Recognition of a secreted protein by a nanobody

The target is a small secreted protein, and the binder is a nanobody, a single antibody domain with three variable loops, CDR1 to CDR3. The site is a face formed by several of the target's strands, bordered by loops and a short helix, and it presents both nonpolar and polar side chains. The structures and effects described here come from a structural model and, however plausible, remain unverified predictions.

The target sequence is: MKLLSSILISCALFSGIAQASSSQAWNEQRQQMLKACLTASQFKNAHARGKPAEFDDQAGMSALLIEGVYPQKHMQQRTGTELCLYDRQHQRAFVSEWSPEAK

The starting nanobody is: QVQLVESGGGLVQAGGSLRLSCAASGYTVNIIFNGWYRQAPGKERELVAGISRGGGKTYYADSVKGRFTISRDNAKNTVYLQMNSLKPEDTAVYYCAALYADDNLRLYWGQGTQVTVSS

The two are predicted to dock like this:
């Protein structure tokens, strides 16, 4: 009984532990991503918009929209949007300007 | 749909060079990012270089910075990875990737090309 119960409990514990660890790791990864994206942004008052998008696990990449104010004087306080791509493995962000209305 | 075809892989001695190409075909106007990933046996796939659609922004993993150069030829819809000073630890299957943006963000992959660096 103990050996069989231990096997069943181990399977359930692995599932529960994996789920809890994945949830906590995701929260830490999200905070690291936000910090990296905001640091990589060109904008004043940069902030995230919406939720991050995830790709499959093989990509190891998350995407996040960043909004803020262009710092250049000639932009006259215009707001803009960047797409931040976060490399989860290396914990580094790459930003590019994003113009969703330019479709 | 978008299709990506890698070429240029092969066997090279340590210290040598290779140039990988990634030709994109199909509806390519919405590709906003291209990347090169690599995957060695038993390892997770790693992003080693990336380039924005205008080509003005580039990304390199620390392990390849200064040795690898990503570039894009928009007229040919082709992204290149110039790999110099190759080391045995660069041995992997190299995959190109394209991030496509329309109503959704979607990542397309090539089939991969093997790079083997002998000591």

Residues are numbered sequentially along each chain, with no antibody numbering scheme. At the outset, the nanobody's Phe33 lies against the target's Met61, Leu85 and Phe94, while its Tyr59 hydrogen-bonds to the target's Asp87 and His90. Its framework takes part too, with Glu46 meeting the target's Gln89 and His90. Every replacement is made in the nanobody, and each design is compared with the current lead, initially this starting sequence.

Once Leu99→Ile is made in CDR3, the binder is predicted to grip the target more tightly than the current lead does. Both side chains rest on the target's Phe55 and Leu85, but isoleucine branches closer to the backbone. The binder's Leu107 now reaches Phe55 as well, and its Trp109 meets the target's Gln58, suggesting that the new shape seats the neighbouring residues better. This design becomes the current lead.

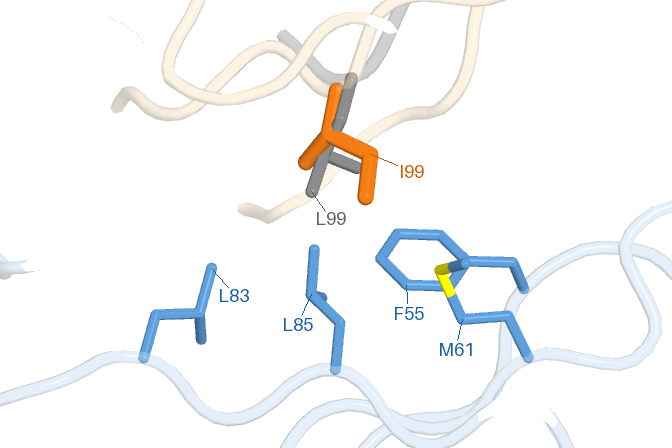
Leu99→Ile beside the target's Phe55, Met61, Leu83 and Leu85, with the old side chain gray, the new one orange and the target's residues blue. These views use one predicted model apiece and draw its polar contacts as dashes; the description keeps to bonds found in a majority of the models.

Versus the current lead, a design with Asn30→Gly and Ile32→Leu in CDR1 is expected to bind worse. Glycine gives up the contact that asparagine makes with the target's Lys103, while leucine keeps isoleucine's partners, Leu83 and Trp98. Farther away, the binder's Leu47 and Tyr59 no longer pack against the target's Asp87. A more flexible loop or a poorer fit at position 32 could be responsible, and neither replacement is kept.

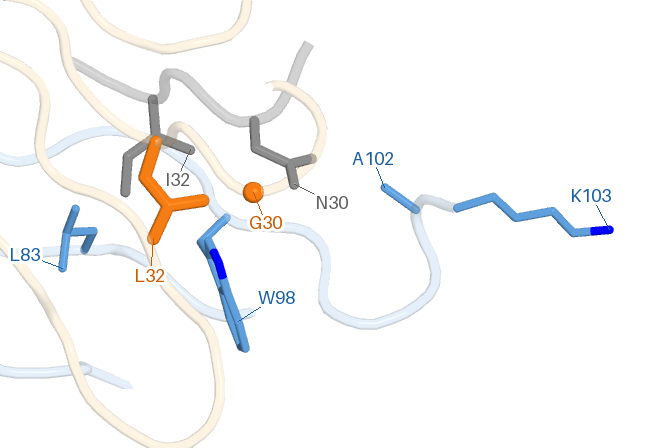
Asn30→Gly and Ile32→Leu near the target's Leu83, Trp98 and Lys103.

With Thr58→Ser in CDR2 and Ile99→Val in CDR3, the computed affinity falls far below that of the current lead. Each replacement removes a methyl group. Position 58 only grazes the target's Phe94 before and after, and valine still touches its Phe55 and Leu85, but the nanobody shifts and its Glu46 parts from the target's Gln89 and His90. Valine may underfill the space, although the serine could share the blame. The lead is unchanged.

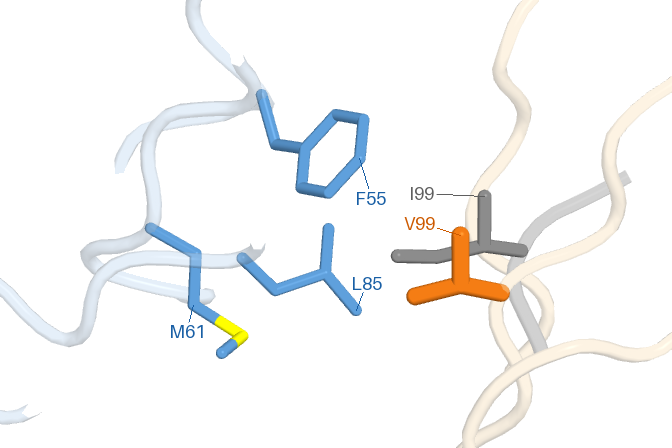
Ile99→Val with the target's Phe55, Met61 and Leu85.

Swap in Ser52→Lys, in CDR2, and the nanobody is predicted to end up a much weaker binder. Serine sits against the target's Phe94, and lysine extends beyond it to Ser96. In exchange, the binder's Lys57 loses Phe94, and its Tyr59 stops packing on the target's Asp87. A long, charged side chain probably crowds its neighbours on this strand face, so serine stays.

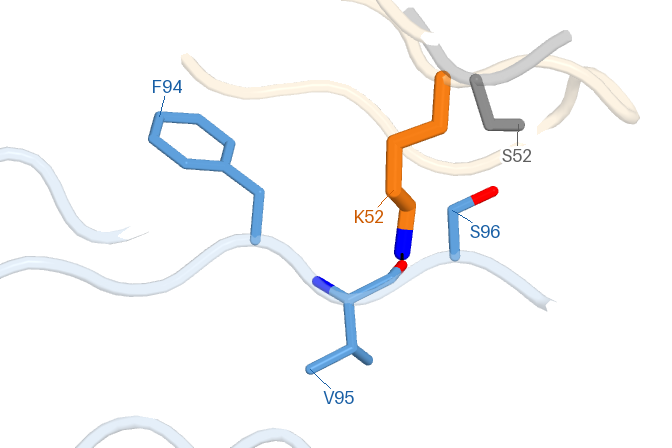
Ser52→Lys over the target's Phe94, Val95 and Ser96.

For modelled binding, the combination of Tyr59→Trp in CDR2 and Leu105→Met in CDR3 is harmful. Tryptophan still lies against the target's Arg92 and Phe94, but it has no hydroxyl, and tyrosine's hydrogen bonds to Asp87 and His90 vanish. The binder's Glu46 also lets go of that region. Methionine retains leucine's contacts with the target's Phe55, Leu83 and Trp98 and adds Ala63. The lost polar bonds are the likelier cause, though the two effects cannot be separated, and both replacements are dropped.

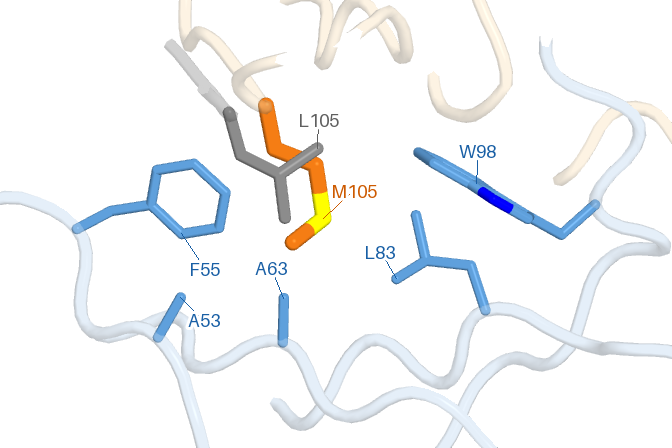
Leu105→Met among the target's Ala53, Phe55, Ala63, Leu83 and Trp98.

Following Asn30→Asp, the target is expected to be bound about as well as by the current lead. Although a negative charge might seem suited to the target's Lys103, aspartate loses asparagine's contact with it and finds no lasting partner. The binder's Ser52 and the backbone of its Arg53 pick up the target's Ser96. The Lys103 contact appears dispensable, or else is compensated, and the lead keeps Asn30.

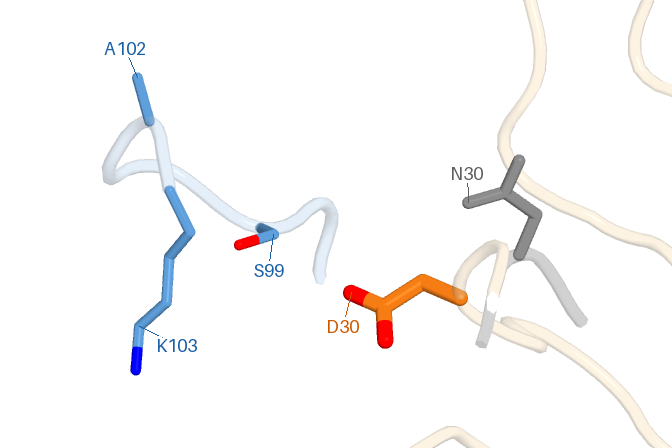
Asn30→Asp near the target's Ser99, Ala102 and Lys103.

Once Ile32→Val in CDR1 and Ala101→His in CDR3 are made, the binder is predicted to hold the target more tightly. The shorter valine stays on the target's Leu83, withdraws from Trp98 and forms a backbone hydrogen bond to Ser96, which the binder's Ser52 and Arg53 also engage. Histidine offers Trp98 a ring where alanine offers only a methyl group. The two may share the space around the tryptophan more effectively, but neither can be credited alone. Both pass into the current lead.

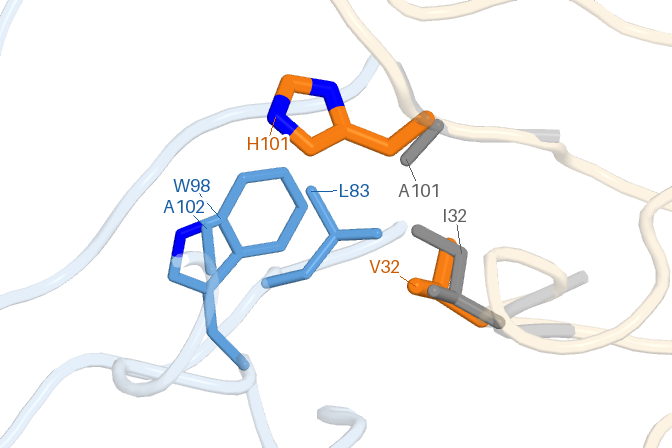
Ile32→Val and Ala101→His by the target's Leu83, Trp98 and Ala102.

Set against this new lead, Tyr100→Ala with Arg106→Glu in CDR3 binds about equally well in the model. Position 100 has no persistent partner in either form, and position 106 merely brushes the target's Phe55 whichever charge it carries. Contacts from the binder's Val32, Ser52 and Arg53 to the target's Ser96 disappear at no evident cost, suggesting that they contribute little. The pair is not adopted.

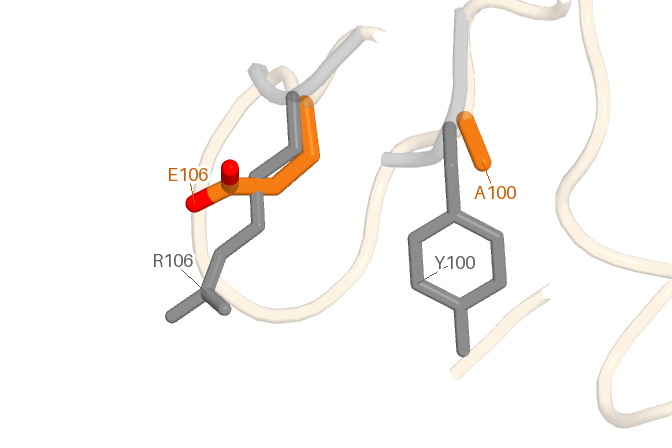
Tyr100→Ala and Arg106→Glu, with no target residue close enough to be drawn.

In silico, the affinity of the His101→Leu variant declines sharply. Leucine touches the target's Trp98 just as histidine does, and the binder's Val32 regains that ring. Elsewhere, backbone hydrogen bonds from the binder's Arg53 and Tyr60 to the target's Ser96 and Arg92 are lost. A flat, polar ring may suit this position better than a branched hydrocarbon, but the local contacts do not explain so large a drop. His101 is retained.

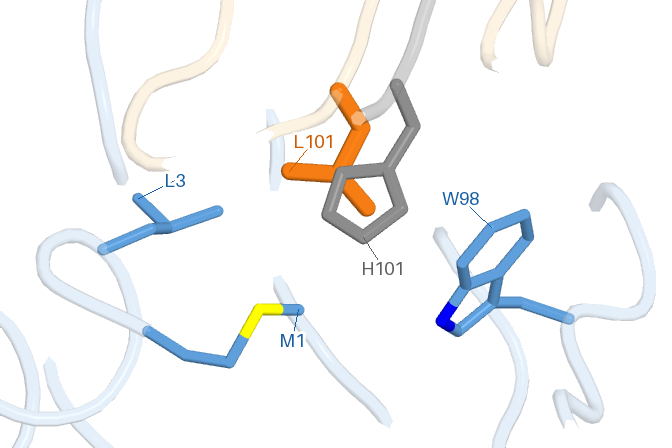
His101→Leu with the target's Trp98, Met1 and Leu3.

Introduce Val32→Ile and Arg53→Thr, the latter in CDR2, and the nanobody is predicted to become a far weaker binder. In the lead, both positions bond through their backbones to the target's Ser96, and valine touches Leu83. The variant has no reliable docked arrangement, so its contacts cannot be read. Isoleucine is accommodated in earlier leads, which leaves threonine, or a poor match between isoleucine and the binder's His101, as possible causes. The lead stands.

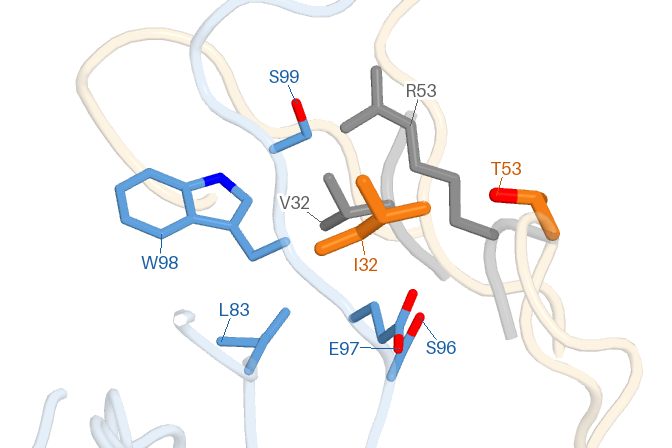
Val32→Ile and Arg53→Thr near the target's Leu83, Ser96, Glu97 and Trp98.

For predicted binding, Phe33→Leu in CDR1 together with Leu107→Phe in CDR3 is very damaging. The first removes an aromatic ring that spans the target's Met61, Leu85 and Phe94, and the second adds bulk where leucine meets its Phe55. The model no longer places the nanobody with any certainty. A gap at one position or crowding at the other could account for this, and both are discarded.

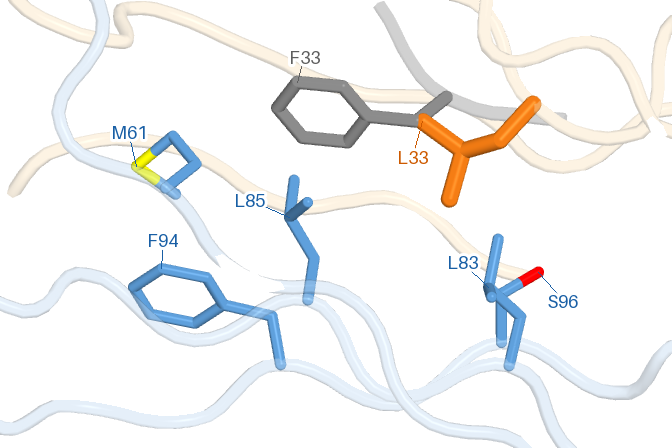
Phe33→Leu amid the target's Met61, Leu83, Leu85 and Phe94.

Following Val32→Ile and Leu105→Gln, the target is expected to be bound much worse than by the current lead. Again the complex is too uncertain to inspect. Leucine lies on the target's Phe55 and Trp98, and an amide placed there would probably shed water without finding good hydrogen-bond partners. The returning isoleucine beside the target's Leu83 may also contribute. Neither is carried forward.

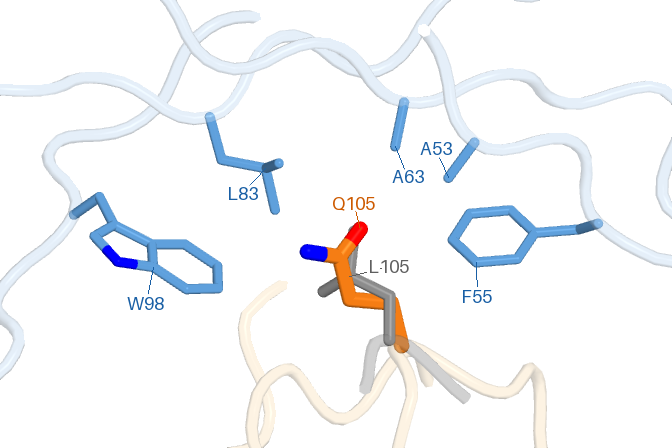
Leu105→Gln facing the target's Phe55, Ala63, Leu83 and Trp98.

Once Ile99→Tyr is made, the binder is predicted to grip far more loosely. Tyrosine keeps the target's Phe55 and Leu85 and reaches Met61, but the binder's Phe33 loses Met61, and its Glu46 loses Gln89 and the hydrogen bond to His90. New contacts, such as the binder's Leu47 on the target's Phe94, do not make up for this. The ring appears too large for a space that isoleucine fits, and Ile99 remains.

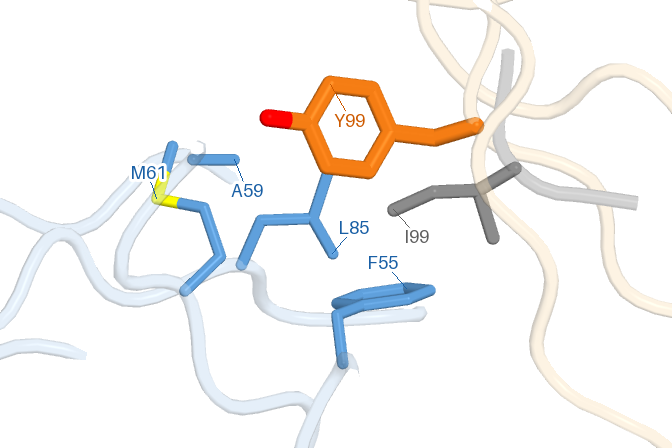
Ile99→Tyr against the target's Phe55, Ala59, Met61 and Leu85.

Versus the current lead, Tyr100→Ala on its own is computed to bind about equally well. Neither side chain makes sustained contact with the target. Although flanked by the binder's Ile99 and His101, this position seems to face away from the interface, so even losing a whole ring matters little. The lead keeps its tyrosine.

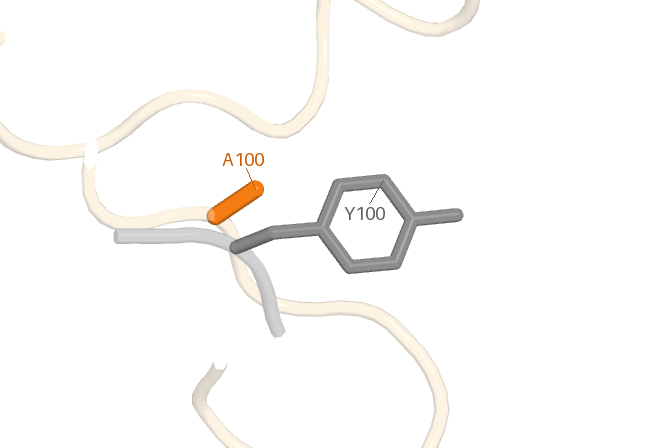
Tyr100→Ala, with no target residue near enough to appear.

With Val29→Phe in CDR1 and Leu105→Phe in CDR3, the computed affinity improves over the current lead. Position 29 stays clear of the target. At 105, leucine touches only the target's Phe55 and Trp98, whereas phenylalanine also covers Ala53, Ala63 and Leu83. The binder's Val32 exchanges its bond to the target's Ser96 for contact with Trp98, its Phe33 leaves Met61, and its Lys57 bonds to the backbone of the target's Val95. Fuller coverage of the nonpolar patch is the plausible explanation, although Phe29 could help by shaping its loop. This design becomes the current lead.

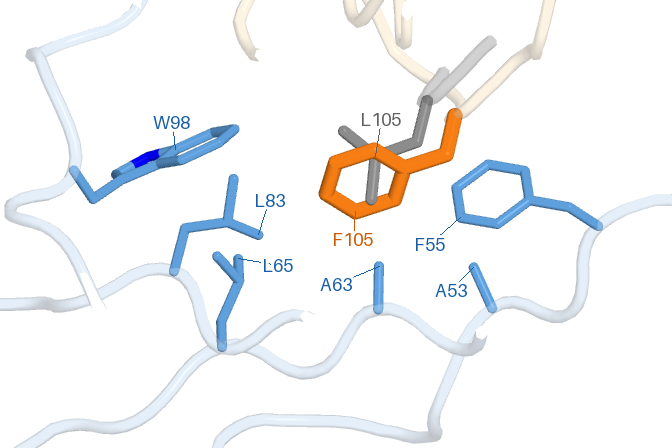
Leu105→Phe among the target's Ala53, Phe55, Ala63, Leu83 and Trp98.

Swap in Arg53→Gly and Gly54→Ser, in CDR2, and the model yields a weaker binder. Position 53 only skims the target in either form, and position 54 makes no stable contact. The binder's Lys57, however, loses the target's Val95 and Ser96, and new contacts from its His101 to the target's Ser99 and Pro100 do not compensate. Moving a glycine within a turn may alter the loop's shape, and so act at a distance. The pair is set aside.

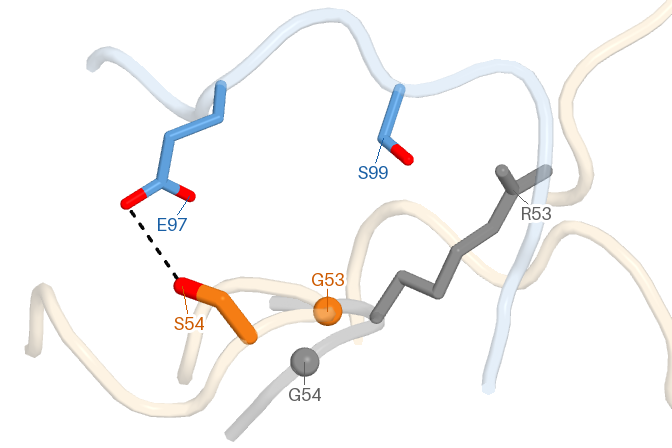
Arg53→Gly and Gly54→Ser near the target's Glu97 and Ser99.

Phe33→Tyr combined with Ile99→Leu is strongly detrimental to predicted binding. Both keep their partners on the target, Leu85 and Phe94 for the first and Phe55 and Leu85 for the second. Yet the binder's Tyr37 and Glu46 lose hydrogen bonds to the target's Ala59 backbone and His90. Leucine undoes an earlier gain, and tyrosine's hydroxyl may sit poorly in nonpolar surroundings. The lead is unchanged.

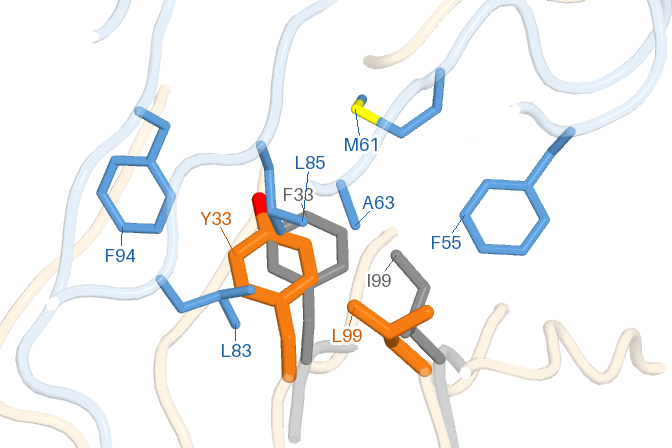
Phe33→Tyr and Ile99→Leu with the target's Phe55, Met61, Leu85 and Phe94.

Following Ser52→Glu and Phe105→Leu, the target is expected to be bound far worse than by the current lead, and no dependable complex emerges. Leucine gives up the ring that covers the patch between the target's Phe55 and Trp98, but earlier leads dock with leucine there. Suspicion therefore falls more on glutamate, which, like lysine, puts a long, charged side chain beside the target's Phe94. Neither replacement is kept.

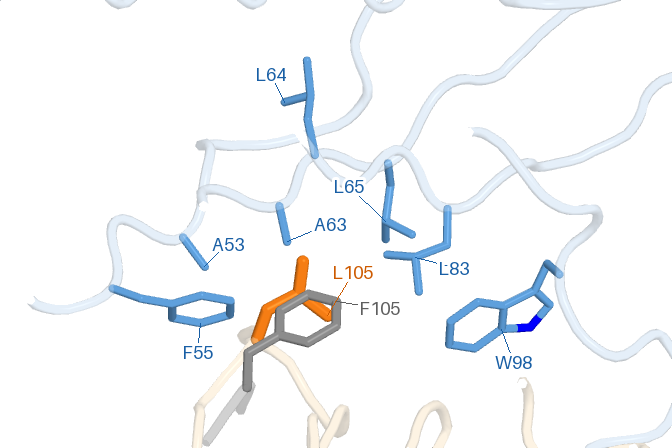
Phe105→Leu by the target's Ala53, Phe55, Ala63, Leu83 and Trp98.

The best design overall carries Val29→Phe, Ile32→Val, Leu99→Ile, Ala101→His and Leu105→Phe. It is predicted to bind far better than the starting nanobody, and its interface is modelled with confidence.

Its sequence is: QVQLVESGGGLVQAGGSLRLSCAASGYTFNIVFNGWYRQAPGKERELVAGISRGGGKTYYADSVKGRFTISRDNAKNTVYLQMNSLKPEDTAVYYCAAIYHDDNFRLYWGQGTQVTVSS

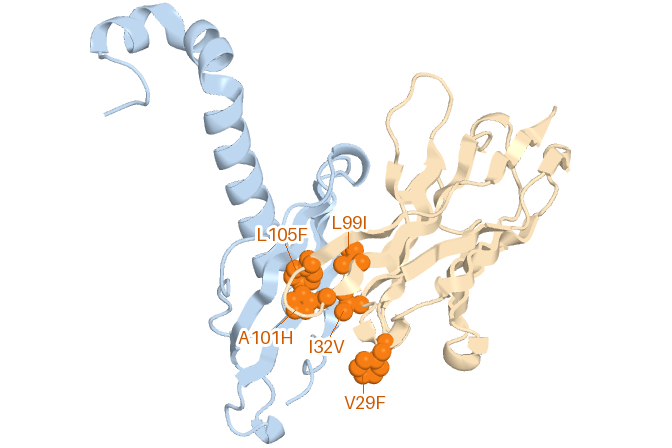
The whole final complex, with the target pale blue, the binder pale orange and the side chains that differ from the start as orange spheres.

The predictions favor a binder that covers this target's nonpolar face with closely fitted side chains. Isoleucine at binder position 99 suits the target's Phe55 and Leu85 better than leucine or tyrosine. The best design also places Phe33 on the target's Leu85 and Phe94, Phe105 across the patch from Ala53 to Trp98, and Val32 and His101 around Trp98, although only the histidine among these is tested by a single replacement.

At the polar rim, the predictions favor retaining the binder's Tyr59 against the target's Asp87 and His90, Glu46 against His90, Asp62 in a salt bridge with Arg92, and Tyr37 and Arg45 against the helix at Gln58 and Ala59. Binder position 52 appears to need a small residue such as serine, whereas positions 100 and 106 seem tolerant and position 30 accepts aspartate. The changes to avoid are long, charged side chains at 52, a large ring at 99, leucine at 101 and, less certainly, a polar group at 105 or a disturbance of the CDR2 turn. An added contact is expected to help only when the neighbouring residues can still sit well.